# Antibody variants against an ATP synthase delta/epsilon domain

The target is a bacterial ATP synthase F1 complex delta/epsilon subunit N-terminal domain-containing protein.

Target sequence: MKKFKFELVGIEKNYLEEEIEALICETDLGEISILANHHPLITVVKKGEIKIKKNGEIQKILLPFDSILEVKENKARILTMFPI

Starting antibody Fv, with each chain numbered sequentially: VH: DVQLQESGPSLVKPSQTLSLTCSVTGDSIIIIISSWIRKFPGNRLEYMGYVLLKGGTNYNPSLKSRISITRDTSKNQYYLDLNSVTTEDTATYYCANGNYVYWGQGTLVTVSA VL: DIVLTQSPATLSVTPGNSVSLSCRASQSVDDNLHWYQQKSHESPRLLIKYASTRASGIPSRFRGRGRGTRFRLSINSVETEDFGMYFCQQISTPNTTFGGGTKLEIK

Co-folded model of the target and the binder:
Amino acid sequence: MKKFKFELVGIEKNYLEEEIEALICETDLGEISILANHHPLITVVKKGEIKIKKNGEIQKILLPFDSILEVKENKARILTMFPI
Amino acid sequence: DVQLQESGPSLVKPSQTLSLTCSVTGDSIIIIISSWIRKFPGNRLEYMGYVLLKGGTNYNPSLKSRISITRDTSKNQYYLDLNSVTTEDTATYYCANGNYVYWGQGTLVTVSA
Amino acid sequence: DIVLTQSPATLSVTPGNSVSLSCRASQSVDDNLHWYQQKSHESPRLLIKYASTRASGIPSRFRGRGRGTRFRLSINSVETEDFGMYFCQQISTPNTTFGGGTKLEIK
């Protein structure tokens, strides 16, 4: 079960950093899953529920705004506009 | 499903601090933005403030001098403290997540001598 | 602050008929608008999230539409359990705001 670094980043600072096994989120073209060593990718992630798999368990994260997902170098980063 | 539940006193005396707890249970969930809303007699809803996962806050300017919202991630709880209450603070208090999909059941707090 | 104006303040309807409730925002909120039903002594029940998406367990007779500053909630074939208060809420800004409500009552 390979892991990668997941970050949820806003205007101010990182809101969440985790080592995870999977990131599941919704894009304009449908649901996608990010696993370790995923190809480089930049896409829009729809606001609402996203999921991470950590130590075999699914956790939900509630995104209040549409966000940008960036995947590269075995790291996934979601850039979001949280309220100030 | 995720459940939010408010707890705390139902009666508070004027000039005291109103302190409430929101407990989050159910499905494993990470709530990035944790909010408090209140409903006055007469059905007016008012946003009070929120706390972020890492402790940053935003408060309604009308309450800024009296309000404190904090959290304990290890207990899946967050807290409201409203200082120097008056009878005008009598309301039903709700906790909710930041996109307002999950709400608590609400707790009525009466401020009375 | 973004002001939400709901109209009408009261809407009387015979069960079985359809209604449409209005919410107008003082500035654009894109689709960041929720609709709630609230009956006496209950918490708000989320009906429609993000202007048009029904929340889990909400009957298909509830439909939302709109974007920007003008939003409507439609209830087709109103049932007796639908009577109560309806609120809109904008979540486009940190200081979320609510409309004053529309009371749906039996004619």
């Amino acid at each position: 079960m390979k892991k990668f670094k997941f970050e949820l980043v806003g205007i101010e600072k990182n809101y969440l950093e985790e080592e995870i096994e999977a990131l599941i989120c919704e894009t304009d073209l449908g649901e996608i899953s990010i696993l370790a060593n995923h190809h480089p990718l930049i896409t829009v992630v729809k606001k609402g529920e996203i999921k991470i798999k950590k130590n075999g368990e699914i956790q939900k994260i509630l995104l209040p705004f549409d966000s940008i997902l960036e995947v590269k170098e075995n790291k996934a980063r979601i850039l979001t506009m949280f309220p100030i | 499903d995720v459940q939010l539940q408010e707890s705390g006193p139902s009666l508070v005396k004027p000039s005291q601090t109103l302190s409430l707890t929101c407990s989050v249970t159910g499905d494993s969930i990470i709530i990035i933005i944790s909010s408090w809303i209140r409903k006055f007699p007469g059905n007016r809803l008012e946003y009070m403030g929120y706390v972020l996962l890492k402790g940053g806050t935003n408060y309604n300017p009308s309450l800024k001098s009296r309000i404190s919202i904090t959290r304990d991630t290890s207990k899946n709880q967050y807290y409201l403290d409203l200082n120097s209450v008056t009878t005008e603070d009598t309301a039903t208090y709700y906790c909710a997540n930041g996109n307002y999909v999950y709400w608590g059941q609400g707790t009525l707090v009466t401020v009375s001598a | 602050d973004i002001v939400l104006t709901q109209s009408p303040a009261t809407l009387s309807v015979t069960p079985g008929n359809s209604v449409s409730l209005s919410c107008r925002a003082s500035q654009s909120v894109d689709d960041n608008l929720h609709w709630y039903q609230q009956k006496s002594h209950e918490s708000p029940r989320l009906l429609i999230k993000y202007a048009s998406t029904r929340a889990s367990g909400i009957p298909s007779r509830f439909r939302g539409r709109g974007r920007g500053t003008r939003f409507r909630l439609s209830i087709n074939s109103v049932e007796t359990e639908d009577f109560g208060m309806y609120f809109c809420q904008q979540i486009s800004t940190p200081n979320t705001t609510f409309g004053g409500g529309t009371k749906l009552e039996i004619k």

All structures and binding outcomes here are computational predictions, not measurements.

## Variant 1

Which binds more tightly, the parent sequence or a variant changing heavy lysine 54 to glutamine and heavy asparagine 58 to phenylalanine?

The parent, by a wide predicted margin. In CDR-H2, heavy Lys54 lies against target Asn14 and Tyr15, while heavy Asn58 makes no consistent contact. The variant cannot be placed reliably on the target, and either replacement could be responsible.

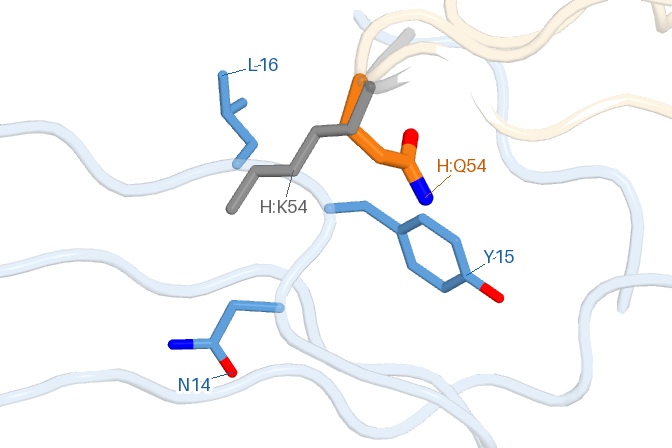
Heavy lysine 54 to glutamine, overlaid on the parent pose near Asn14, Tyr15 and Leu16, with the old side chain gray, the new one orange and target residues blue. In every panel, a dashed line is a polar contact in that particular model; some don't hold up in repeat predictions, and the text doesn't count them.

## Variant 2

Does changing light threonine 93 to serine and light proline 94 to tryptophan sacrifice binding strength?

No, predicted strength improves, and both CDR-L3 replacements carry forward. Light Trp94 rests against target Phe82, whereas proline met Pro83. Light Ser93 grazes Phe82, where threonine had no steady partner. Heavy Ile30 gains contact with target Leu16 and a backbone hydrogen bond with Leu62, and heavy Ile33 reaches Phe65. Aromatic packing may help, but neither replacement is tested alone.

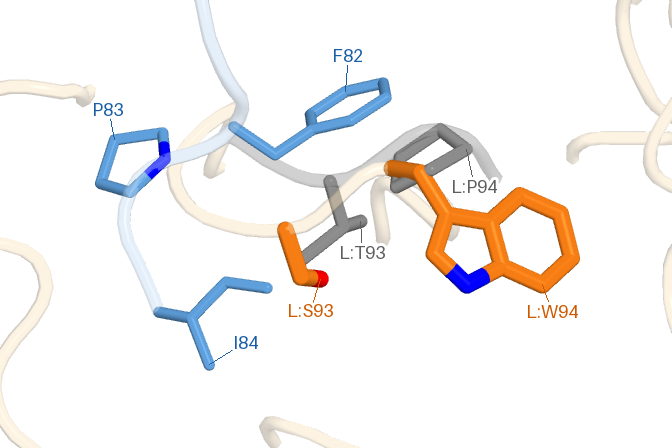
Light threonine 93 to serine and proline 94 to tryptophan, beside target Phe82, Pro83 and Ile84.

## Variant 3

Is heavy leucine 52 to glutamine affinity-enhancing, affinity-reducing or neutral?

Strongly affinity-reducing, by prediction. Heavy Leu52 in CDR-H2 nestles against target Ile11 and Glu12, and glutamine leaves the binding orientation uncertain. A polar amide probably suits the greasy Ile11 side chain poorly.

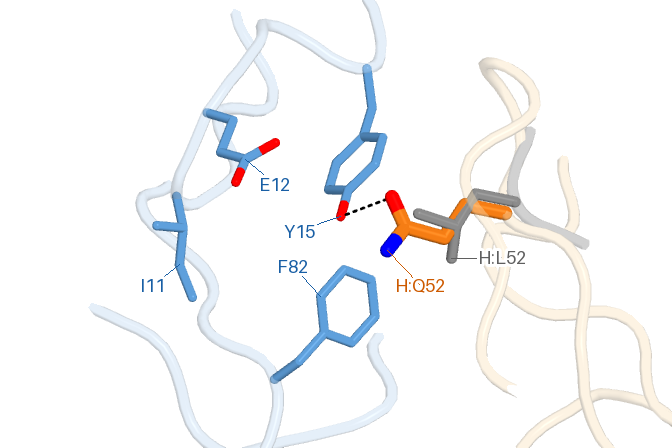
Heavy leucine 52 to glutamine, near target Ile11, Glu12, Tyr15 and Phe82.

## Variant 4

Gain, loss or no change from heavy isoleucine 30 to asparagine with heavy tyrosine 50 to isoleucine?

A large predicted loss. Heavy Ile30 in CDR-H1 covers target Leu16, Gln59 and Ile61, and its backbone pairs with Lys60 and Leu62. Heavy Tyr50 in CDR-H2 meets target Phe82. No dependable complex emerges, plausibly because one site loses a hydrophobic side chain and the other an aromatic ring.

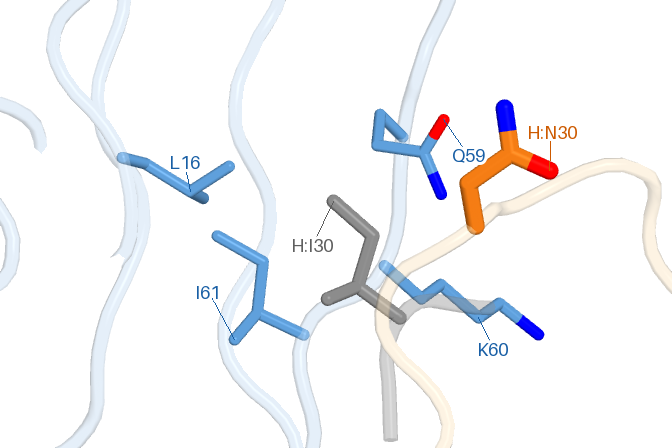
Heavy isoleucine 30 to asparagine, overlaid on the parent pose near target Leu16, Gln59, Lys60 and Ile61.

## Variant 5

With heavy isoleucine 30 to glycine and heavy isoleucine 32 to leucine, does the antibody hold on as well as before?

No, its predicted hold is far weaker, with no trustworthy arrangement on the target. Glycine removes the side chain covering target Leu16 and Ile61 and may loosen the backbone pairing. Leucine reshapes heavy position 32, which sits among target Leu8, Tyr15 and Pro64. These effects cannot be separated.

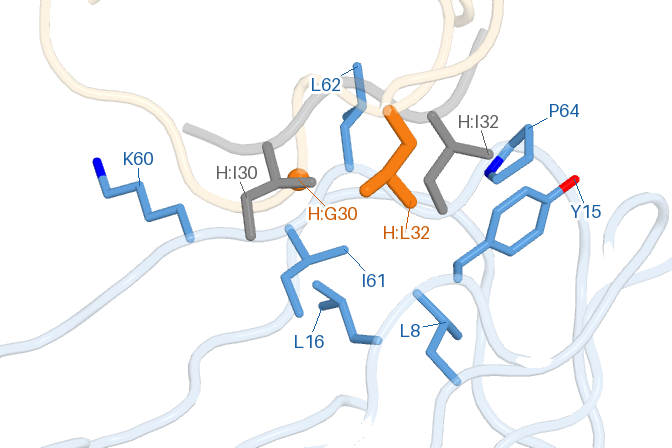
Heavy isoleucine 30 to glycine and isoleucine 32 to leucine, overlaid on the parent pose near target Leu8, Tyr15, Leu16, Ile61 and Pro64.

## Variant 6

Does binding get better or worse with heavy isoleucine 33 to aspartate and light tryptophan 94 to phenylalanine?

Much worse, the prediction suggests, and the placement becomes uncertain. Heavy Ile33 touches target Pro64, Phe65 and Phe82, and light Trp94 shares Phe82. Burying a charge among these nonpolar rings is probably costly, though the smaller light-chain ring may also contribute.

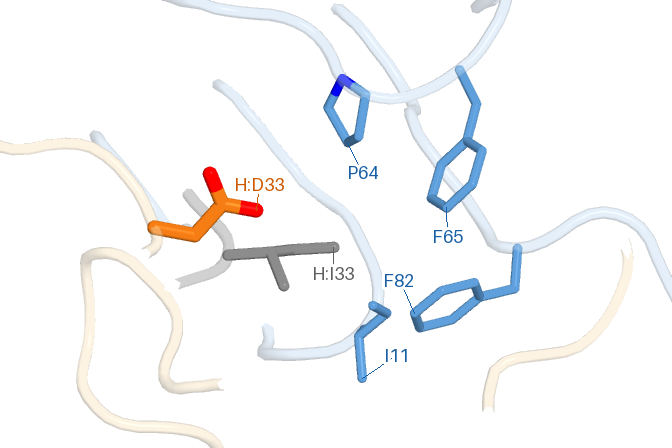
Heavy isoleucine 33 to aspartate, overlaid on the parent pose near target Ile11, Pro64, Phe65 and Phe82.

## Variant 7

Which binds more tightly, the parent sequence or the light tyrosine 50 to phenylalanine variant?

The parent is predicted to bind far more tightly. Both rings lie against target Lys47 from CDR-L2, but the antibody shifts. Heavy Ile33, Tyr50 and Leu52 lose target Phe65, Phe82 and Glu12 respectively, while heavy Ile32 gains Phe82. The hydroxyl appears to matter, although the local contacts do not show why.

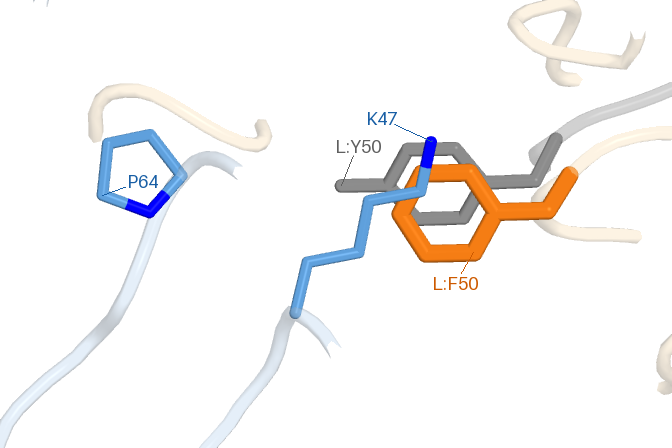
Light tyrosine 50 to phenylalanine, beside target Lys47 and Pro64.

## Variant 8

Does changing heavy isoleucine 32 to valine and light tyrosine 50 to glutamate sacrifice binding strength?

Yes, predicted strength falls sharply, and no convincing complex forms. Valine offers less surface to target Leu8, Tyr15 and Pro64. Glutamate could in principle pair with target Lys47, but it removes the ring lying against that residue. Either replacement may do the damage.

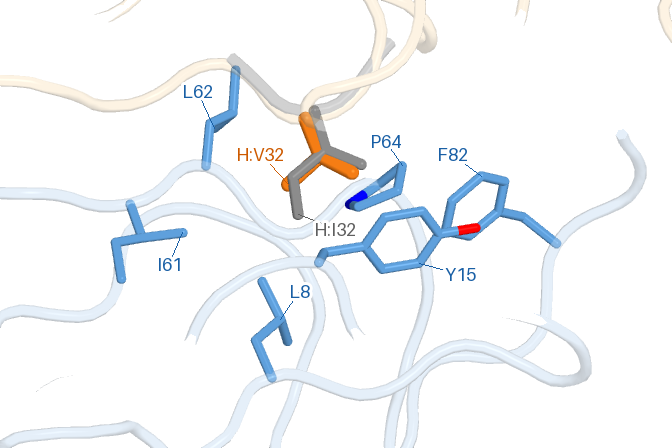
Heavy isoleucine 32 to valine, near target Leu8, Tyr15, Ile61, Pro64 and Phe82.

## Variant 9

Is heavy leucine 52 to isoleucine with heavy asparagine 99 to aspartate affinity-enhancing, affinity-reducing or neutral?

Markedly affinity-reducing in the model, which finds no reliable orientation. Isoleucine branches closer to the backbone than leucine and may fit target Ile11 and Glu12 less well. In CDR-H3, aspartate puts a charge where heavy Asn99 meets the nonpolar target Leu62.

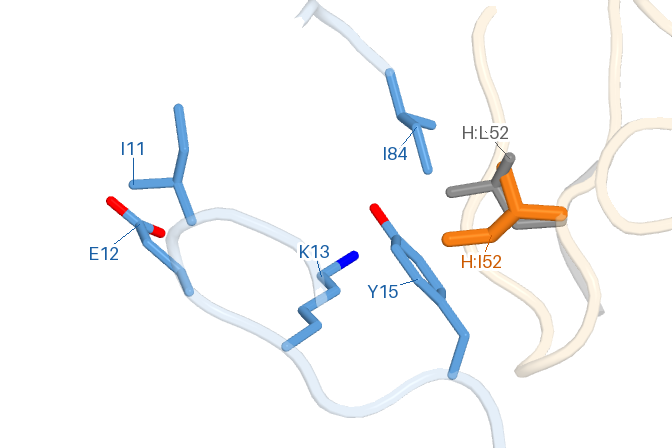
Heavy leucine 52 to isoleucine, near target Ile11, Glu12, Lys13 and Tyr15.

## Variant 10

Gain, loss or no change from heavy leucine 52 to isoleucine with heavy leucine 53 to proline?

A steep predicted loss, with the placement unresolved. Heavy Leu53 leans on target Tyr15, and proline could both remove that contact and bend CDR-H2. Isoleucine at heavy position 52 is suspect too, but it is never tested alone.

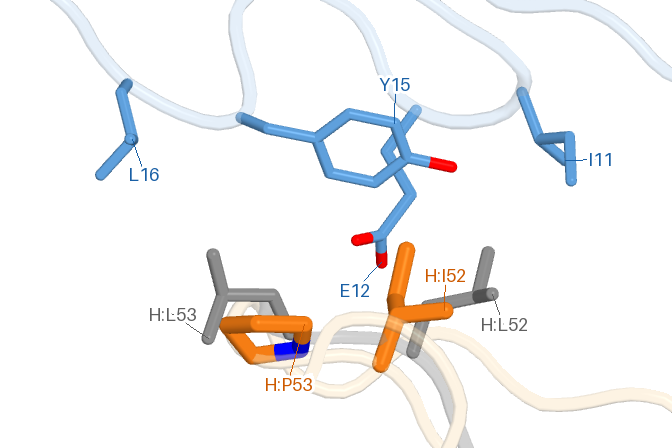
Heavy leucine 52 to isoleucine and leucine 53 to proline, overlaid on the parent pose near target Ile11, Glu12, Tyr15 and Leu16.

## Variant 11

Does the heavy glycine 56 to tyrosine variant hold on as well as before?

No, it is predicted to hold less well. The backbone hydrogen bond from heavy Gly56 to target Glu12 gives way to tyrosine contact with Lys13, and the antibody moves. Heavy Ile32 and Val101 gain target Leu16 and Leu62, but heavy Ile30 loses its bond with Leu62, and heavy Ile33 and Tyr50 lose Phe65 and Phe82. The ring may be too bulky for the earlier fit.

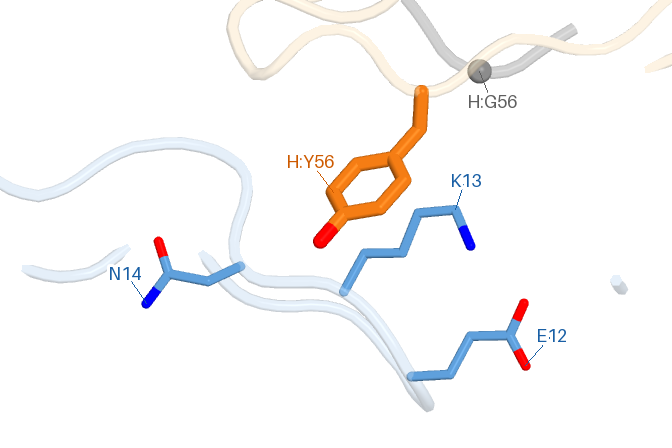
Heavy glycine 56 to tyrosine, beside target Glu12, Lys13 and Asn14.

## Variant 12

Does binding get better or worse with heavy asparagine 99 to proline?

Better, according to the prediction, so this becomes the parent sequence. Proline keeps target Leu62 and adds Pro64, suggesting that a compact nonpolar ring suits this patch. As the antibody shifts, heavy Tyr50 reaches target Ile84, heavy Val101 meets Leu62, and heavy Lys54 hydrogen-bonds to Asn14. Heavy Ile30 gives up its bond with target Leu62, and heavy Ile33 leaves Pro64 and Phe65.

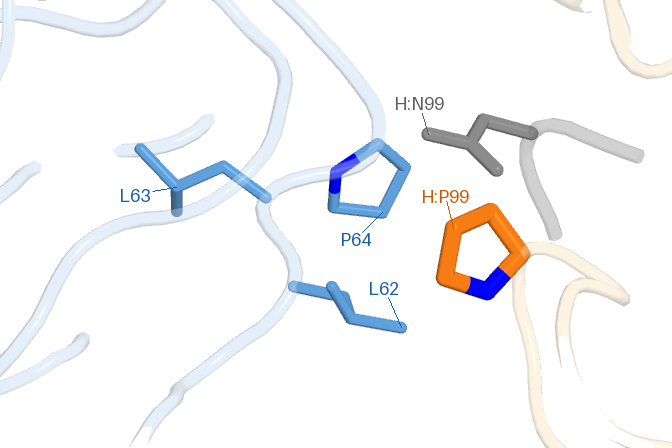
Heavy asparagine 99 to proline, beside target Leu62, Leu63 and Pro64.

## Variant 13

Which binds more tightly, the parent sequence or a variant changing heavy leucine 53 to glutamine and heavy proline 99 to leucine?

The parent, by a large computed margin. Heavy Leu99 still meets target Leu62 and Pro64. Heavy Gln53 brushes target Tyr15 and Leu16 as leucine did, plus Glu18. Heavy Lys54 stays against target Asn14 but loses its hydrogen bond. These small differences hardly explain the drop, though losing proline's rigidity may contribute.

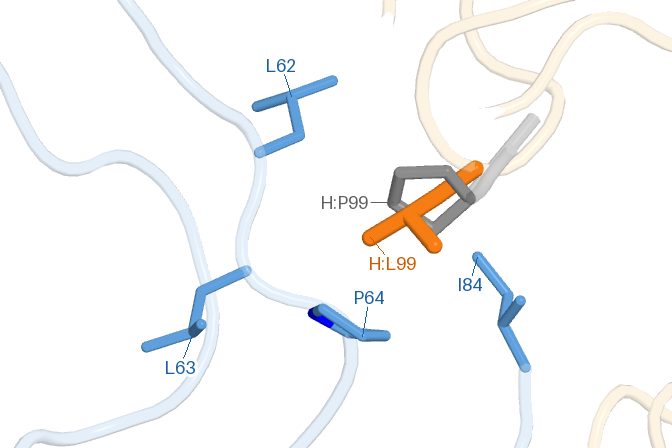
Heavy proline 99 to leucine, near target Leu62, Leu63, Pro64 and Ile84.

## Variant 14

Does changing heavy isoleucine 29 to valine and light tryptophan 94 to proline sacrifice binding strength?

No, predicted strength rises, and both replacements are kept. Heavy Val29 retains target Lys60 but drops Leu62, while light Pro94 retains Pro83 but drops Ile84. Heavy Tyr50 gains a hydrogen bond to the target Ile84 backbone. The heavy Asp27 backbone bonds to target Gln59, though its charge nears the similarly charged Glu57. Heavy Ile33, heavy Pro99 and light Asn32 lose target Phe82, Pro64 and Phe65 respectively. The new bonds may outweigh the lost packing, but neither replacement can be credited alone.

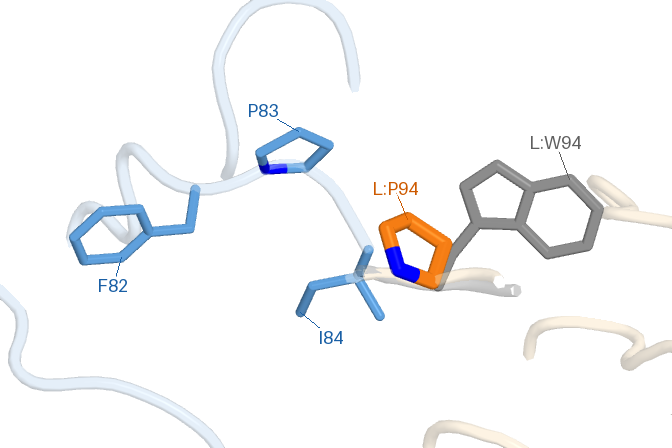
Light tryptophan 94 to proline, beside target Phe82, Pro83 and Ile84.

## Variant 15

Is heavy isoleucine 30 to tyrosine affinity-enhancing, affinity-reducing or neutral?

Affinity-reducing, as modelled. Tyrosine keeps target Leu16 and the backbone pairing with Lys60, and it hydrogen-bonds to Glu18 while heavy Val29 gains Leu62. However, it abandons target Gln59 and Ile61, where isoleucine's snug fit is apparently worth more.

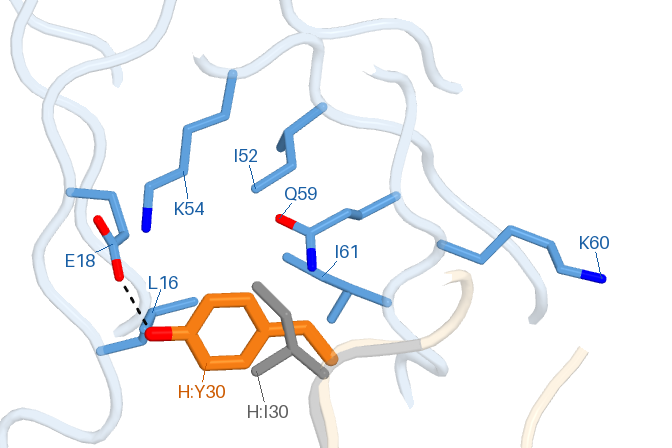
Heavy isoleucine 30 to tyrosine, near target Leu16, Glu18, Gln59, Lys60 and Ile61.

## Variant 16

Gain, loss or no change from heavy tyrosine 102 to phenylalanine with light tyrosine 50 to leucine?

A large predicted loss. Heavy Phe102 in CDR-H3 preserves contact with target Leu62. Light Leu50 still meets target Lys47 but cannot make tyrosine's hydrogen bond to the Pro64 backbone. Heavy Asp27 also moves away from target Glu57 and loses its Gln59 bond, and heavy Ile32 loses Leu16. The missing light-chain hydroxyl is a plausible cause, consistent with variant 7, but is not isolated here.

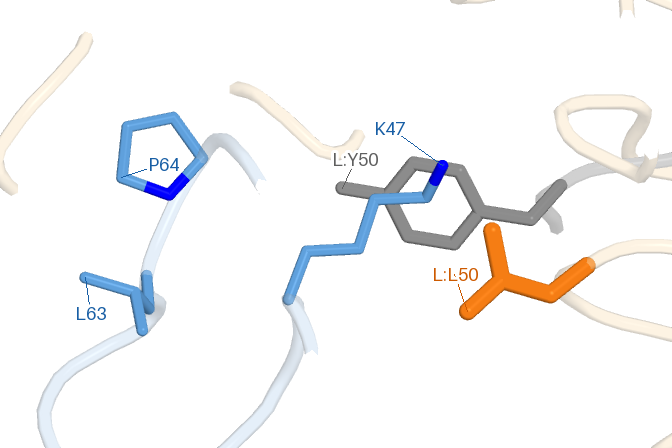
Light tyrosine 50 to leucine, beside target Lys47, Leu63 and Pro64.

## What the target wants

Variant 14 is the best design, with a confidently modelled interface and far better predicted binding than the start. It carries heavy isoleucine 29 to valine, heavy asparagine 99 to proline and light threonine 93 to serine.

Final sequence: VH: DVQLQESGPSLVKPSQTLSLTCSVTGDSVIIIISSWIRKFPGNRLEYMGYVLLKGGTNYNPSLKSRISITRDTSKNQYYLDLNSVTTEDTATYYCANGPYVYWGQGTLVTVSA VL: DIVLTQSPATLSVTPGNSVSLSCRASQSVDDNLHWYQQKSHESPRLLIKYASTRASGIPSRFRGRGRGTRFRLSINSVETEDFGMYFCQQISSPNTTFGGGTKLEIK

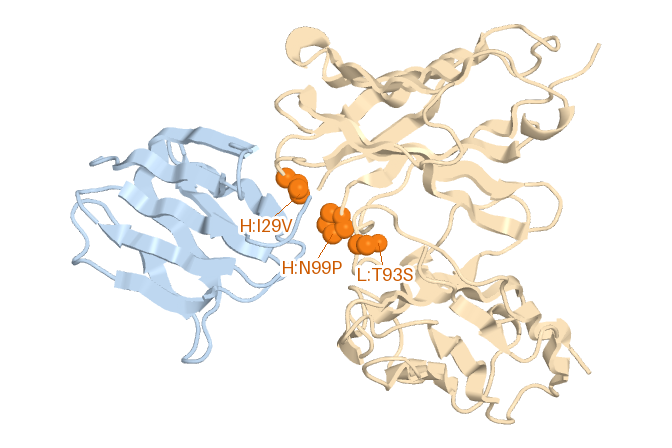
The final complex, with the target pale blue, the antibody pale orange and side chains that differ from the start as orange spheres.

The predictions favor a CDR-H1 whose backbone at heavy Ser28 and Ile30 pairs with target Lys60. Branched nonpolar side chains suit this loop, with heavy Ile30 against target Leu16 and Ile61, heavy Ile32 against Tyr15 and Leu16, and heavy Ile33 against Ile84. Heavy Leu52 and Lys54 cover target Tyr15, with the lysine also bonding to Asn14, while heavy Pro99, Val101 and Tyr102 gather around Leu62.

They also favor tyrosine at position 50 of both chains, bonding to the target backbone at Ile84 (heavy) and Pro64 (light). Target Lys47 takes a salt bridge from light Asp31 and a hydrogen bond from light Asn32, and target Pro83 is met by light Pro94.

The predictions argue against glutamine at heavy 52, a bulky ring at heavy 30 or 56, and replacing light Tyr50. Negative charge at heavy 33 or 99 also looks unfavorable, though that evidence comes only from paired replacements.